# Side-chain changes in a helical minibinder against a Fusobacterium DeoR family regulator

The site on this DeoR family transcriptional regulator from Fusobacterium posed a problem of mixed chemistry. Aromatic and aliphatic side chains lay among acidic and basic ones, across helices, strands and loops, so a binder had to cover nonpolar surface while accommodating the charges beside it. The starting design was a 76-residue minibinder with two helices.

Target sequence, possibly one domain of the protein: MLKKESEKVNIKALVPIYIREILDEDIKHFRIAKYTLCNQILIKFSRCSDNNFSKITPFEKKEYLQFAVQKENITRYSELRELNKDKTESEMIREIFASYTTMPPFLREINLFEEKIVFLMTAKKEYKKLKLHTDDGFIEGKIEDIRRNEENNYLEVIINSKSYYISRLTIIN

Starting design: MSKIRKKLYKFTQKMFKLANKFLKKLDKLYEKARKTGDSEEREKILEEAEELYEDYYDRMDKDFEEFWKDLQKDIK

A model of the two together, with the target as the first chain:
Amino acid sequence: MLKKESEKVNIKALVPIYIREILDEDIKHFRIAKYTLCNQILIKFSRCSDNNFSKITPFEKKEYLQFAVQKENITRYSELRELNKDKTESEMIREIFASYTTMPPFLREINLFEEKIVFLMTAKKEYKKLKLHTDDGFIEGKIEDIRRNEENNYLEVIINSKSYYISRLTIIN
Amino acid sequence: MSKIRKKLYKFTQKMFKLANKFLKKLDKLYEKARKTGDSEEREKILEEAEELYEDYYDRMDKDFEEFWKDLQKDIK
Repeated sequence: MLKKESEKVNIKALVPIYIREILDEDIKHFRIAKYTLCNQILIKFSRCSDNNFSKITPFEKKEYLQFAVQKENITRYSELRELNKDKTESEMIREIFASYTTMPPFLREINLFEEKIVFLMTAKKEYKKLKLHTDDGFIEGKIEDIRRNEENNYLEVIINSKSYYISRLTIIN
Repeated sequence: MSKIRKKLYKFTQKMFKLANKFLKKLDKLYEKARKTGDSEEREKILEEAEELYEDYYDRMDKDFEEFWKDLQKDIK
């Protein structure tokens, strides 16, 4: 029933193409591996989906979504399969990933990067000078603003009058 | 749990509920469109689905802006 952490679990699910398109856009923007993003979605967007959007619509192009479950997530995934044993793996995956991909970018980011966002907001409230690694390399400064980018709706911080996407930041301390 | 974290969590829970309601409505429309043999009826159902999508995104955007403004007061 439950799979051990030593077992490899590979997911293969047929999904509407828009799910792949949004995943690809997020992978490109976040600059993370598909494997990493898919596993985060699996764990963070698996709660309380009762939308029944498991059916493949006849009017959308479909393709396979394939990824391995991270070793650290195998026990949690096994629990998820047991809770959803009335559904096939493919149906469950479609529901989870539909839940993710129908949210706008800022909401996807709030769910994916909650700890980082809480930290940045707390640092702004406390006027804390931060050390960060960014696309521009190492920077130091206080957060002037936290907002969504008006063009693409991804979240950004303003430091030293320059914008940085939150998804691309590493907090050094 | 910090006040900021609690507010974010509550907001995300609300948004999950709205997303699930939207997806249930959308699934019903797609099932209806799949079952009909009449191409004119199918086109009308798909137009309704597009309107549902637009209404959903407008609602999400509006709810986020209201939430974000409120949260920004806590961290100004």

All structures and binding outcomes came from computation, and none was measured. Each candidate was built from and compared with the reference, the best design up to that point. Every changed residue belonged to the binder.

## F16E, L23Y and E65W

In helix 1, F16 lay against target F45, R47, M103 and N111, and L23 against target N51, F53, A98 and T102. In helix 2, E65 formed a salt bridge with target R148. Engineered into the reference, the three changes were predicted to loosen binding and were discarded.

E16 reached only target C48, Y23 retained target F53 and T102, and W65 rested on target R148 without the charge pairing. Binder F22 also lost target T102. Placing a carboxylate where a phenyl ring had covered largely nonpolar surface was a plausible cause, although no change was isolated.

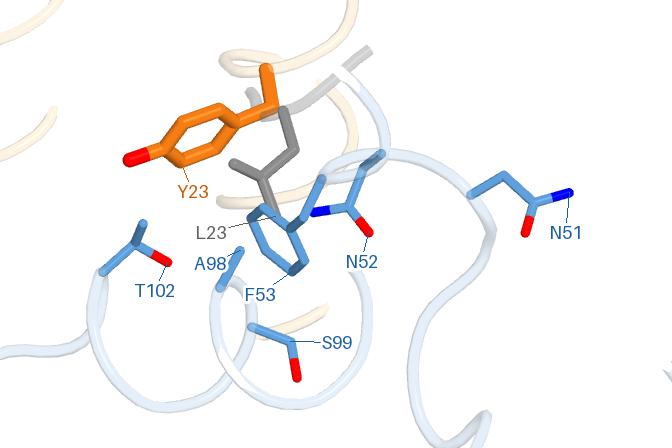
L23Y near target F53, A98 and T102, with the old side chain in gray, the new one in orange and target residues in blue. Throughout, dashed lines are the polar contacts of just the one model drawn; only those that persist from model to model count as bonds in the text.

## L8A and L46K

L8 in helix 1 contacted target I110, and L46 in helix 2 contacted target F59. The complex bearing L8A and L46K was predicted to be far looser than that of the reference, and neither change was kept.

The candidate could not be placed reliably on the target, so its contacts were unknown. Shortening one leucine and putting a charge in place of another may have weakened widely separated nonpolar contacts, or disturbed the packing between the binder's own helices.

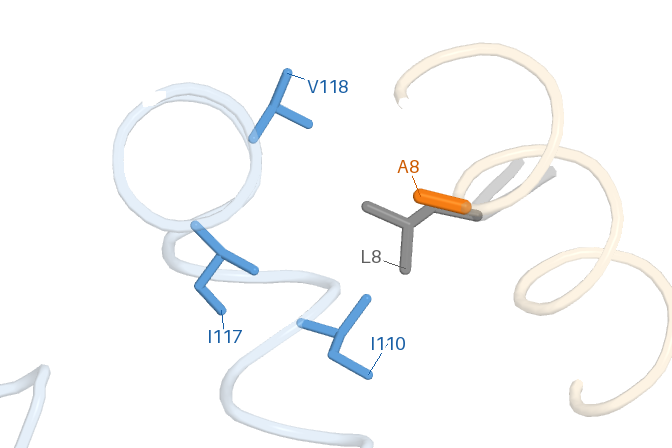
L8A with target I110, I117 and V118.

## S2E and L71Q

S2, in the N-terminal loop, grazed target V118, while L71 in helix 2 leaned on target M121. In the model, S2E and L71Q appeared to have no effect on binding, and the reference stood.

E2 made no lasting contact, and Q71 still met target M121, presumably through its methylene groups. Binder M1 picked up target V118 and T122, and binder N20 lost a hydrogen bond to target N51. This end of the interface seemed to tolerate added polarity.

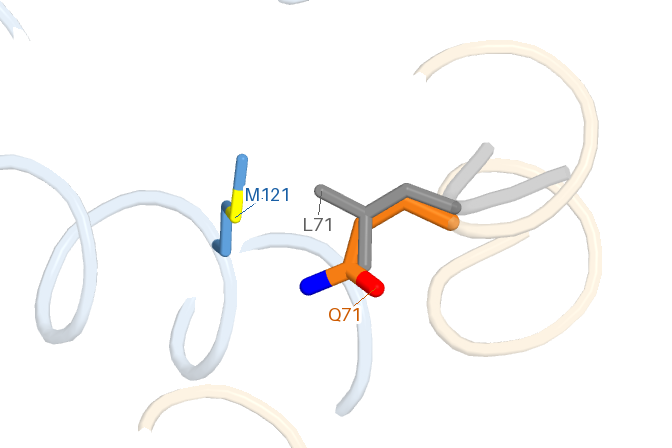
L71Q beside target M121.

## A19P and E31D

Both positions lay in helix 1, where A19 brushed target T102 and M103 and E31 had no persistent partner. Carrying A19P and E31D, the candidate was predicted to be a weaker binder than the reference and was set aside.

P19 contacted target M103 and D31 gained a salt bridge with target K55, but binder L23 lost target T102. Proline lacks the amide hydrogen needed for helical hydrogen bonding, and aspartate favors helices less than glutamate does. Strain in helix 1 may therefore have outweighed the new contacts.

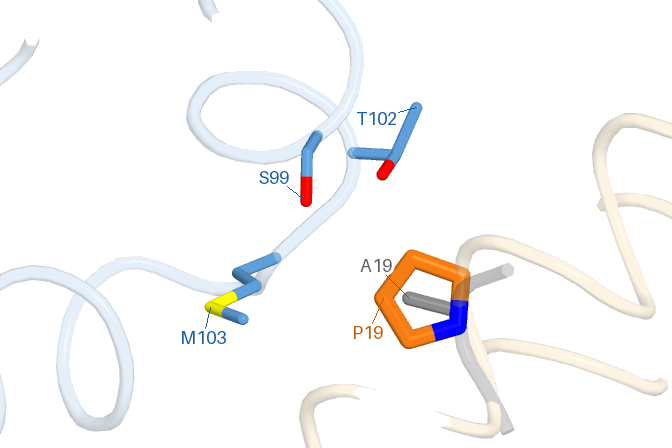
A19P with target S99, T102 and M103.

## D27N and Q72M

D27 in helix 1 sat against target F53, and Q72 in helix 2 donated a hydrogen bond to the backbone of target I146. The pair was evaluated for its effect on binding, and the computed call was favorable. This candidate became the reference.

N27 contacted target K55 and hydrogen-bonded to its backbone, while M72 gave up the glutamine's hydrogen bond and settled against target M121. Elsewhere, binder R5 gained a salt bridge with target E114, and binder L23 lost target F53. Removing a negative charge from beside an aromatic ring could have helped, as could a longer hydrocarbon stem near target M121, but the two effects were not separated.

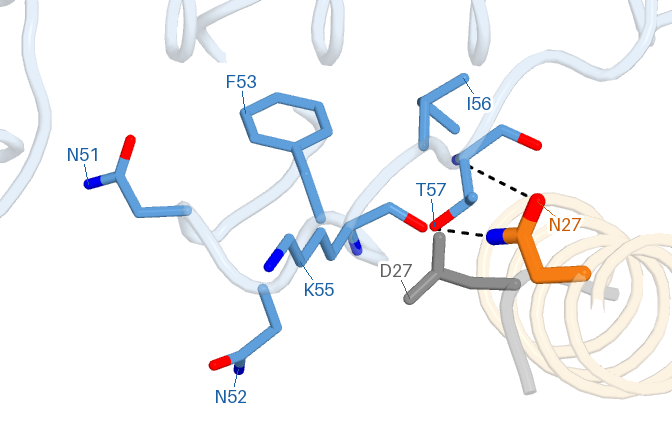
D27N with target N52, F53, K55 and neighboring residues.

## T12L and A19T

In helix 1, T12 touched target I110, and A19 only skimmed target T102 and M103. As a result of T12L and A19T, predicted affinity increased, and both were carried forward.

L12 spanned target I110 and N111, and T19 made fuller contact with target T102 and M103. Binder L23 regained target F53, although binder L8 lost target I110 and binder M60 lost target L107. Both larger side chains probably filled space along the target surface. Proline at position 19 had also reached target M103, but threonine could do so with the backbone amide hydrogen intact.

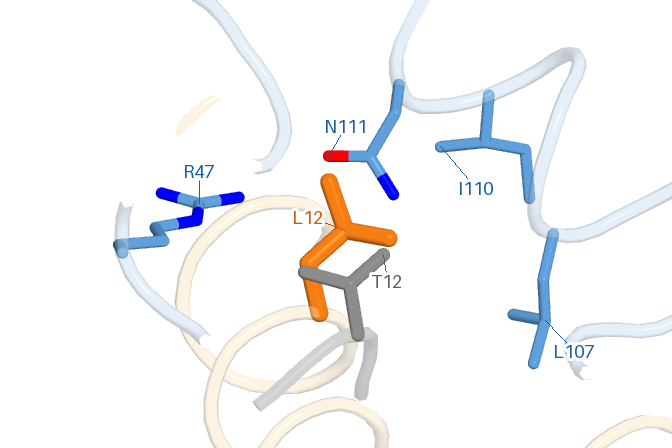
T12L with target L107, I110 and N111.

## R5E and R34M

In helix 1, R5 formed a salt bridge with target E115 and contacted target V118. Farther along, R34 touched target P58, hydrogen-bonded to the backbone of target I56, and lay against the like-charged target K55. Introduced into the reference, R5E and R34M were predicted to preserve binding and were not adopted.

E5 kept only target V118, and M34 rested on target P58 and F59. Relief of repulsion might have offset the lost polar bonds, or neither arginine contributed much.

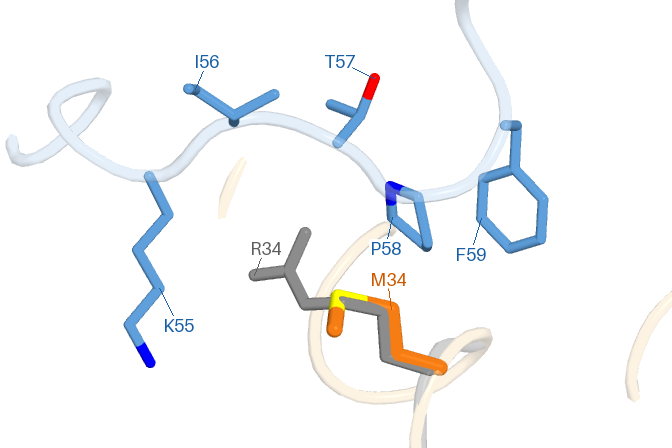
R34M with the target loop from K55 to F59.

## F11Y, N20Q and K76S

In helix 1, F11 contacted target L107, and N20 contacted target C48 and N51. The terminal K76 made glancing contact with target K124 and Y127. The modelled complex with all three changes was likely tighter than that of the reference, which this candidate replaced.

Y11 and S76 kept much the same contacts as their predecessors. Q20 shifted to target F53 and formed a hydrogen bond with target S99, suggesting that the extra methylene brought its amide within reach of a new partner. That was the clearest local gain, though removing a positive charge near target K124 may also have contributed.

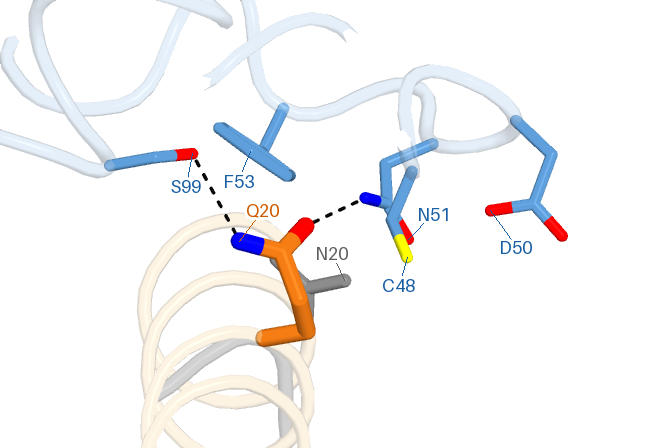
N20Q with target N51, F53 and S99.

## R5E and K25E

R5 again paired with target E115 and touched target V118, whereas K25, also in helix 1, had no regular contact with the target. R5E and K25E appeared to leave predicted binding unchanged, and neither was retained.

E5 stayed against target V118, and E25 remained unengaged. With no new contact to compensate for it, the lost salt bridge seemed dispensable, perhaps because solvent exposure weakened it.

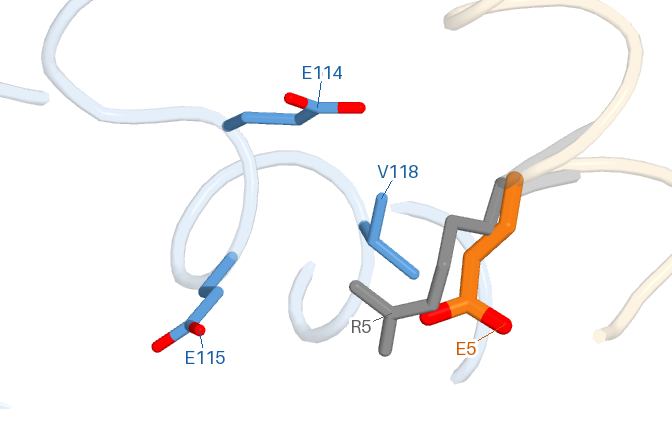
R5E with target E114, E115 and V118.

## R5I, K24M and E65I

R5 and E65 formed salt bridges with target E115 and R148, respectively, and K24 in helix 1 lightly touched target F53. Carrying R5I, K24M and E65I, the candidate was probably no different from the reference in computed binding and did not replace it.

I5 contacted target V118, while M24 and I65 only grazed target S54 and R148, respectively. Binder L8 regained target I110, and binder M72 lost a contact with target I146. The new nonpolar side chains apparently found little extra surface to bury, and the salt bridges were not obviously missed.

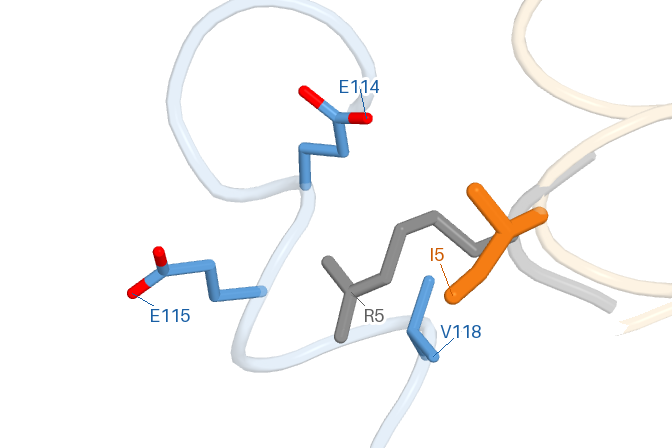
R5I with target E114, E115 and V118.

## K14E, M15S and E65K

In helix 1, K14 had no stable partner and M15 lay on target L107, while E65 in helix 2 paired with target R148. These changes were evaluated together, and the predicted effect on binding was neutral. The reference was kept.

E14 stayed clear of the target, S15 still touched target L107, and K65 placed a like charge near target R148. Binder L8 gained target I110 and E114, which may have offset small losses. Tolerance of a charge reversal at position 65 suggested that the earlier predicted loss with F16E, L23Y and E65W had not arisen from the broken salt bridge.

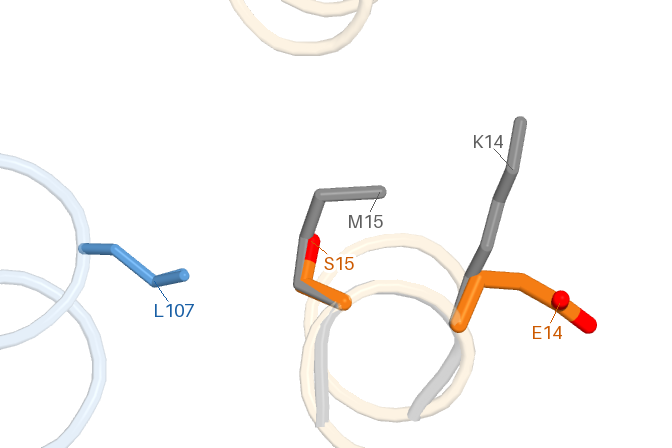
M15S and K14E with target L107.

## I4V and E65Q

I4, near the start of helix 1, contacted target V118 and M121, and E65 held its salt bridge with target R148. With I4V and E65Q, predicted affinity held, and the reference remained in place.

The shorter V4 kept target M121 but lost target V118, and Q65 was only marginally in contact with target R148. A smaller branched side chain seemed sufficient at position 4, and position 65 again showed no need for an acid.

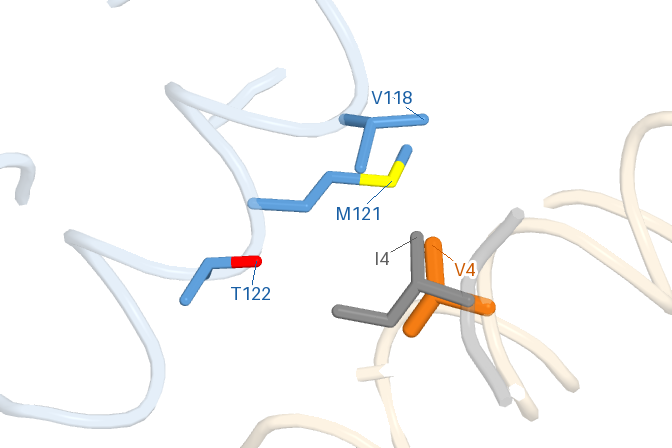
I4V with target V118, M121 and T122.

## R5E, D61E and M72K

R5 paired with target E115. In helix 2, D61 formed a salt bridge with target R148, and M72 lay against target M121 and I146. Built into the reference, R5E, D61E and M72K were expected to preserve binding and were not carried forward.

E5 retained only target V118, and E61 maintained the bridge to target R148. K72 exchanged the methionine's nonpolar contacts for a salt bridge with target D145 and a hydrogen bond to the backbone of target I146. Position 72 thus seemed to have nonpolar and polar options of similar value.

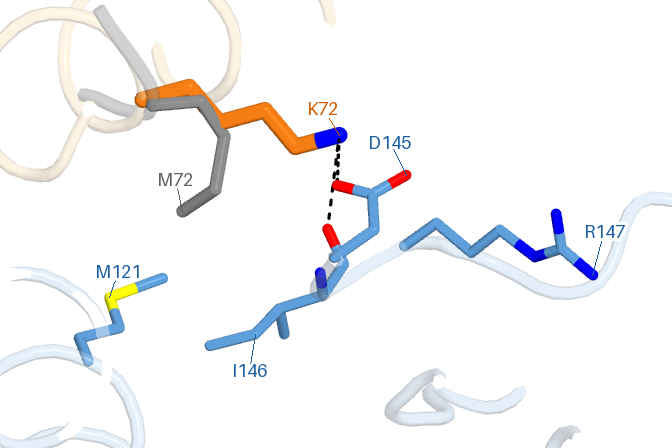
M72K with target M121, D145 and I146.

## Y9H, N27S and I75L

In helix 1, Y9 brushed target E114, while N27 now touched target F53 and hydrogen-bonded to the backbone of target N52. I75 in helix 2 contacted target M121, K124 and K125. The predicted complex bearing Y9H, N27S and I75L was likely no different in strength from that of the reference, which was retained.

H9 gained a hydrogen bond with target E114, S27 kept target F53 without the backbone bond, and L75 lost target K124. These shifts may have cancelled. The result was also consistent with a small uncharged residue mattering more at position 27 than any particular hydrogen bond.

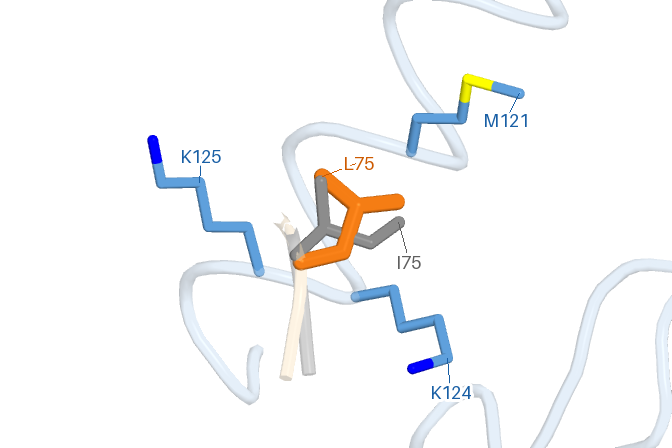
I75L with target M121, K124 and K125.

## L26D and Y30W

In helix 1, L26 no longer made consistent contact with the target, and Y30 lay against target T57 and F59. L26D and Y30W appeared to have no effect on modelled binding and were not kept.

D26 remained unengaged. W30 kept the tyrosine's partners and extended to target E60, while binder L46 lost target F59. The larger ring may simply have redistributed contact along this loop.

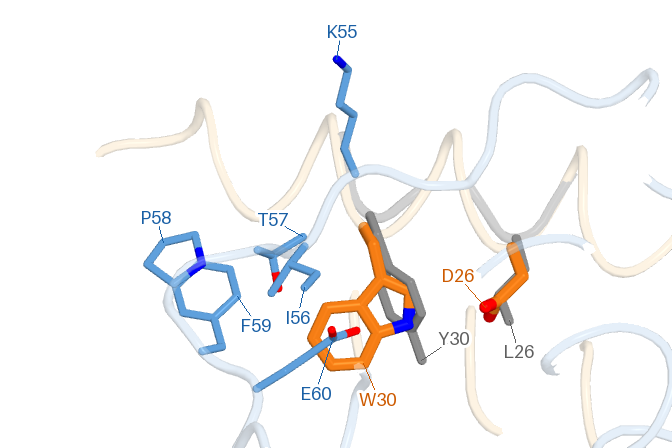
Y30W and L26D with target T57, F59 and E60.

## The final design and the preferences of the site

The best design was the candidate that introduced F11Y, N20Q and K76S, which also carried T12L, A19T, D27N and Q72M. It was predicted to bind far better than the starting design, and its interface was modelled with confidence.

Final design: MSKIRKKLYKYLQKMFKLTQKFLKKLNKLYEKARKTGDSEEREKILEEAEELYEDYYDRMDKDFEEFWKDLMKDIS

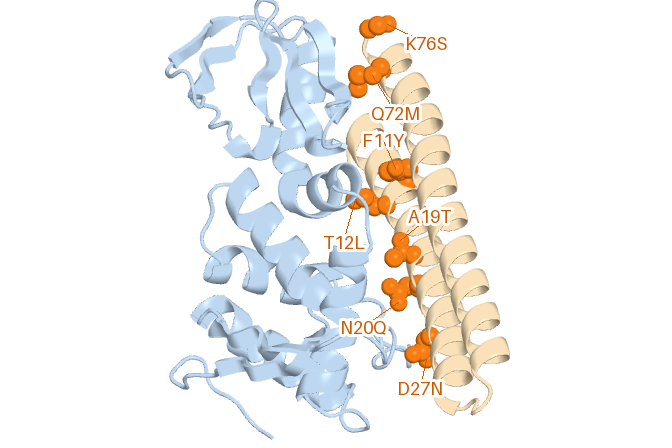
The final complex, with the target in pale blue, the binder in pale orange and side chains that differ from the start as orange spheres.

The predictions favored close, uncharged coverage along the middle of helix 1, although changes were always tested in groups. Binder L12 suited target I110 and N111, the ring of F16 suited target F45 and M103, and the compact T19 suited target T102 and M103. Binder Q20 supplied an amide long enough to reach target S99, while L23 and a small neutral residue at position 27 covered target F53. Either tyrosine or tryptophan served at position 30, beside target F59.

In helix 2, binder F64 lay against target F106 and R148, W68 against target M121 and I146, and D61 paired with target R148. The aromatics were never varied and position 61 was always acidic, so their importance could only be inferred from contacts. Position 72 accepted methionine or lysine.

The predictions gave little reason to preserve the salt bridges at binder positions 5 and 65, and none to add nonpolar bulk at positions 5, 24 and 65. They argued against proline within helix 1, against combining an acid at position 16 with larger rings at 23 and 65, and most strongly against replacing L8 and L46 together with alanine and lysine.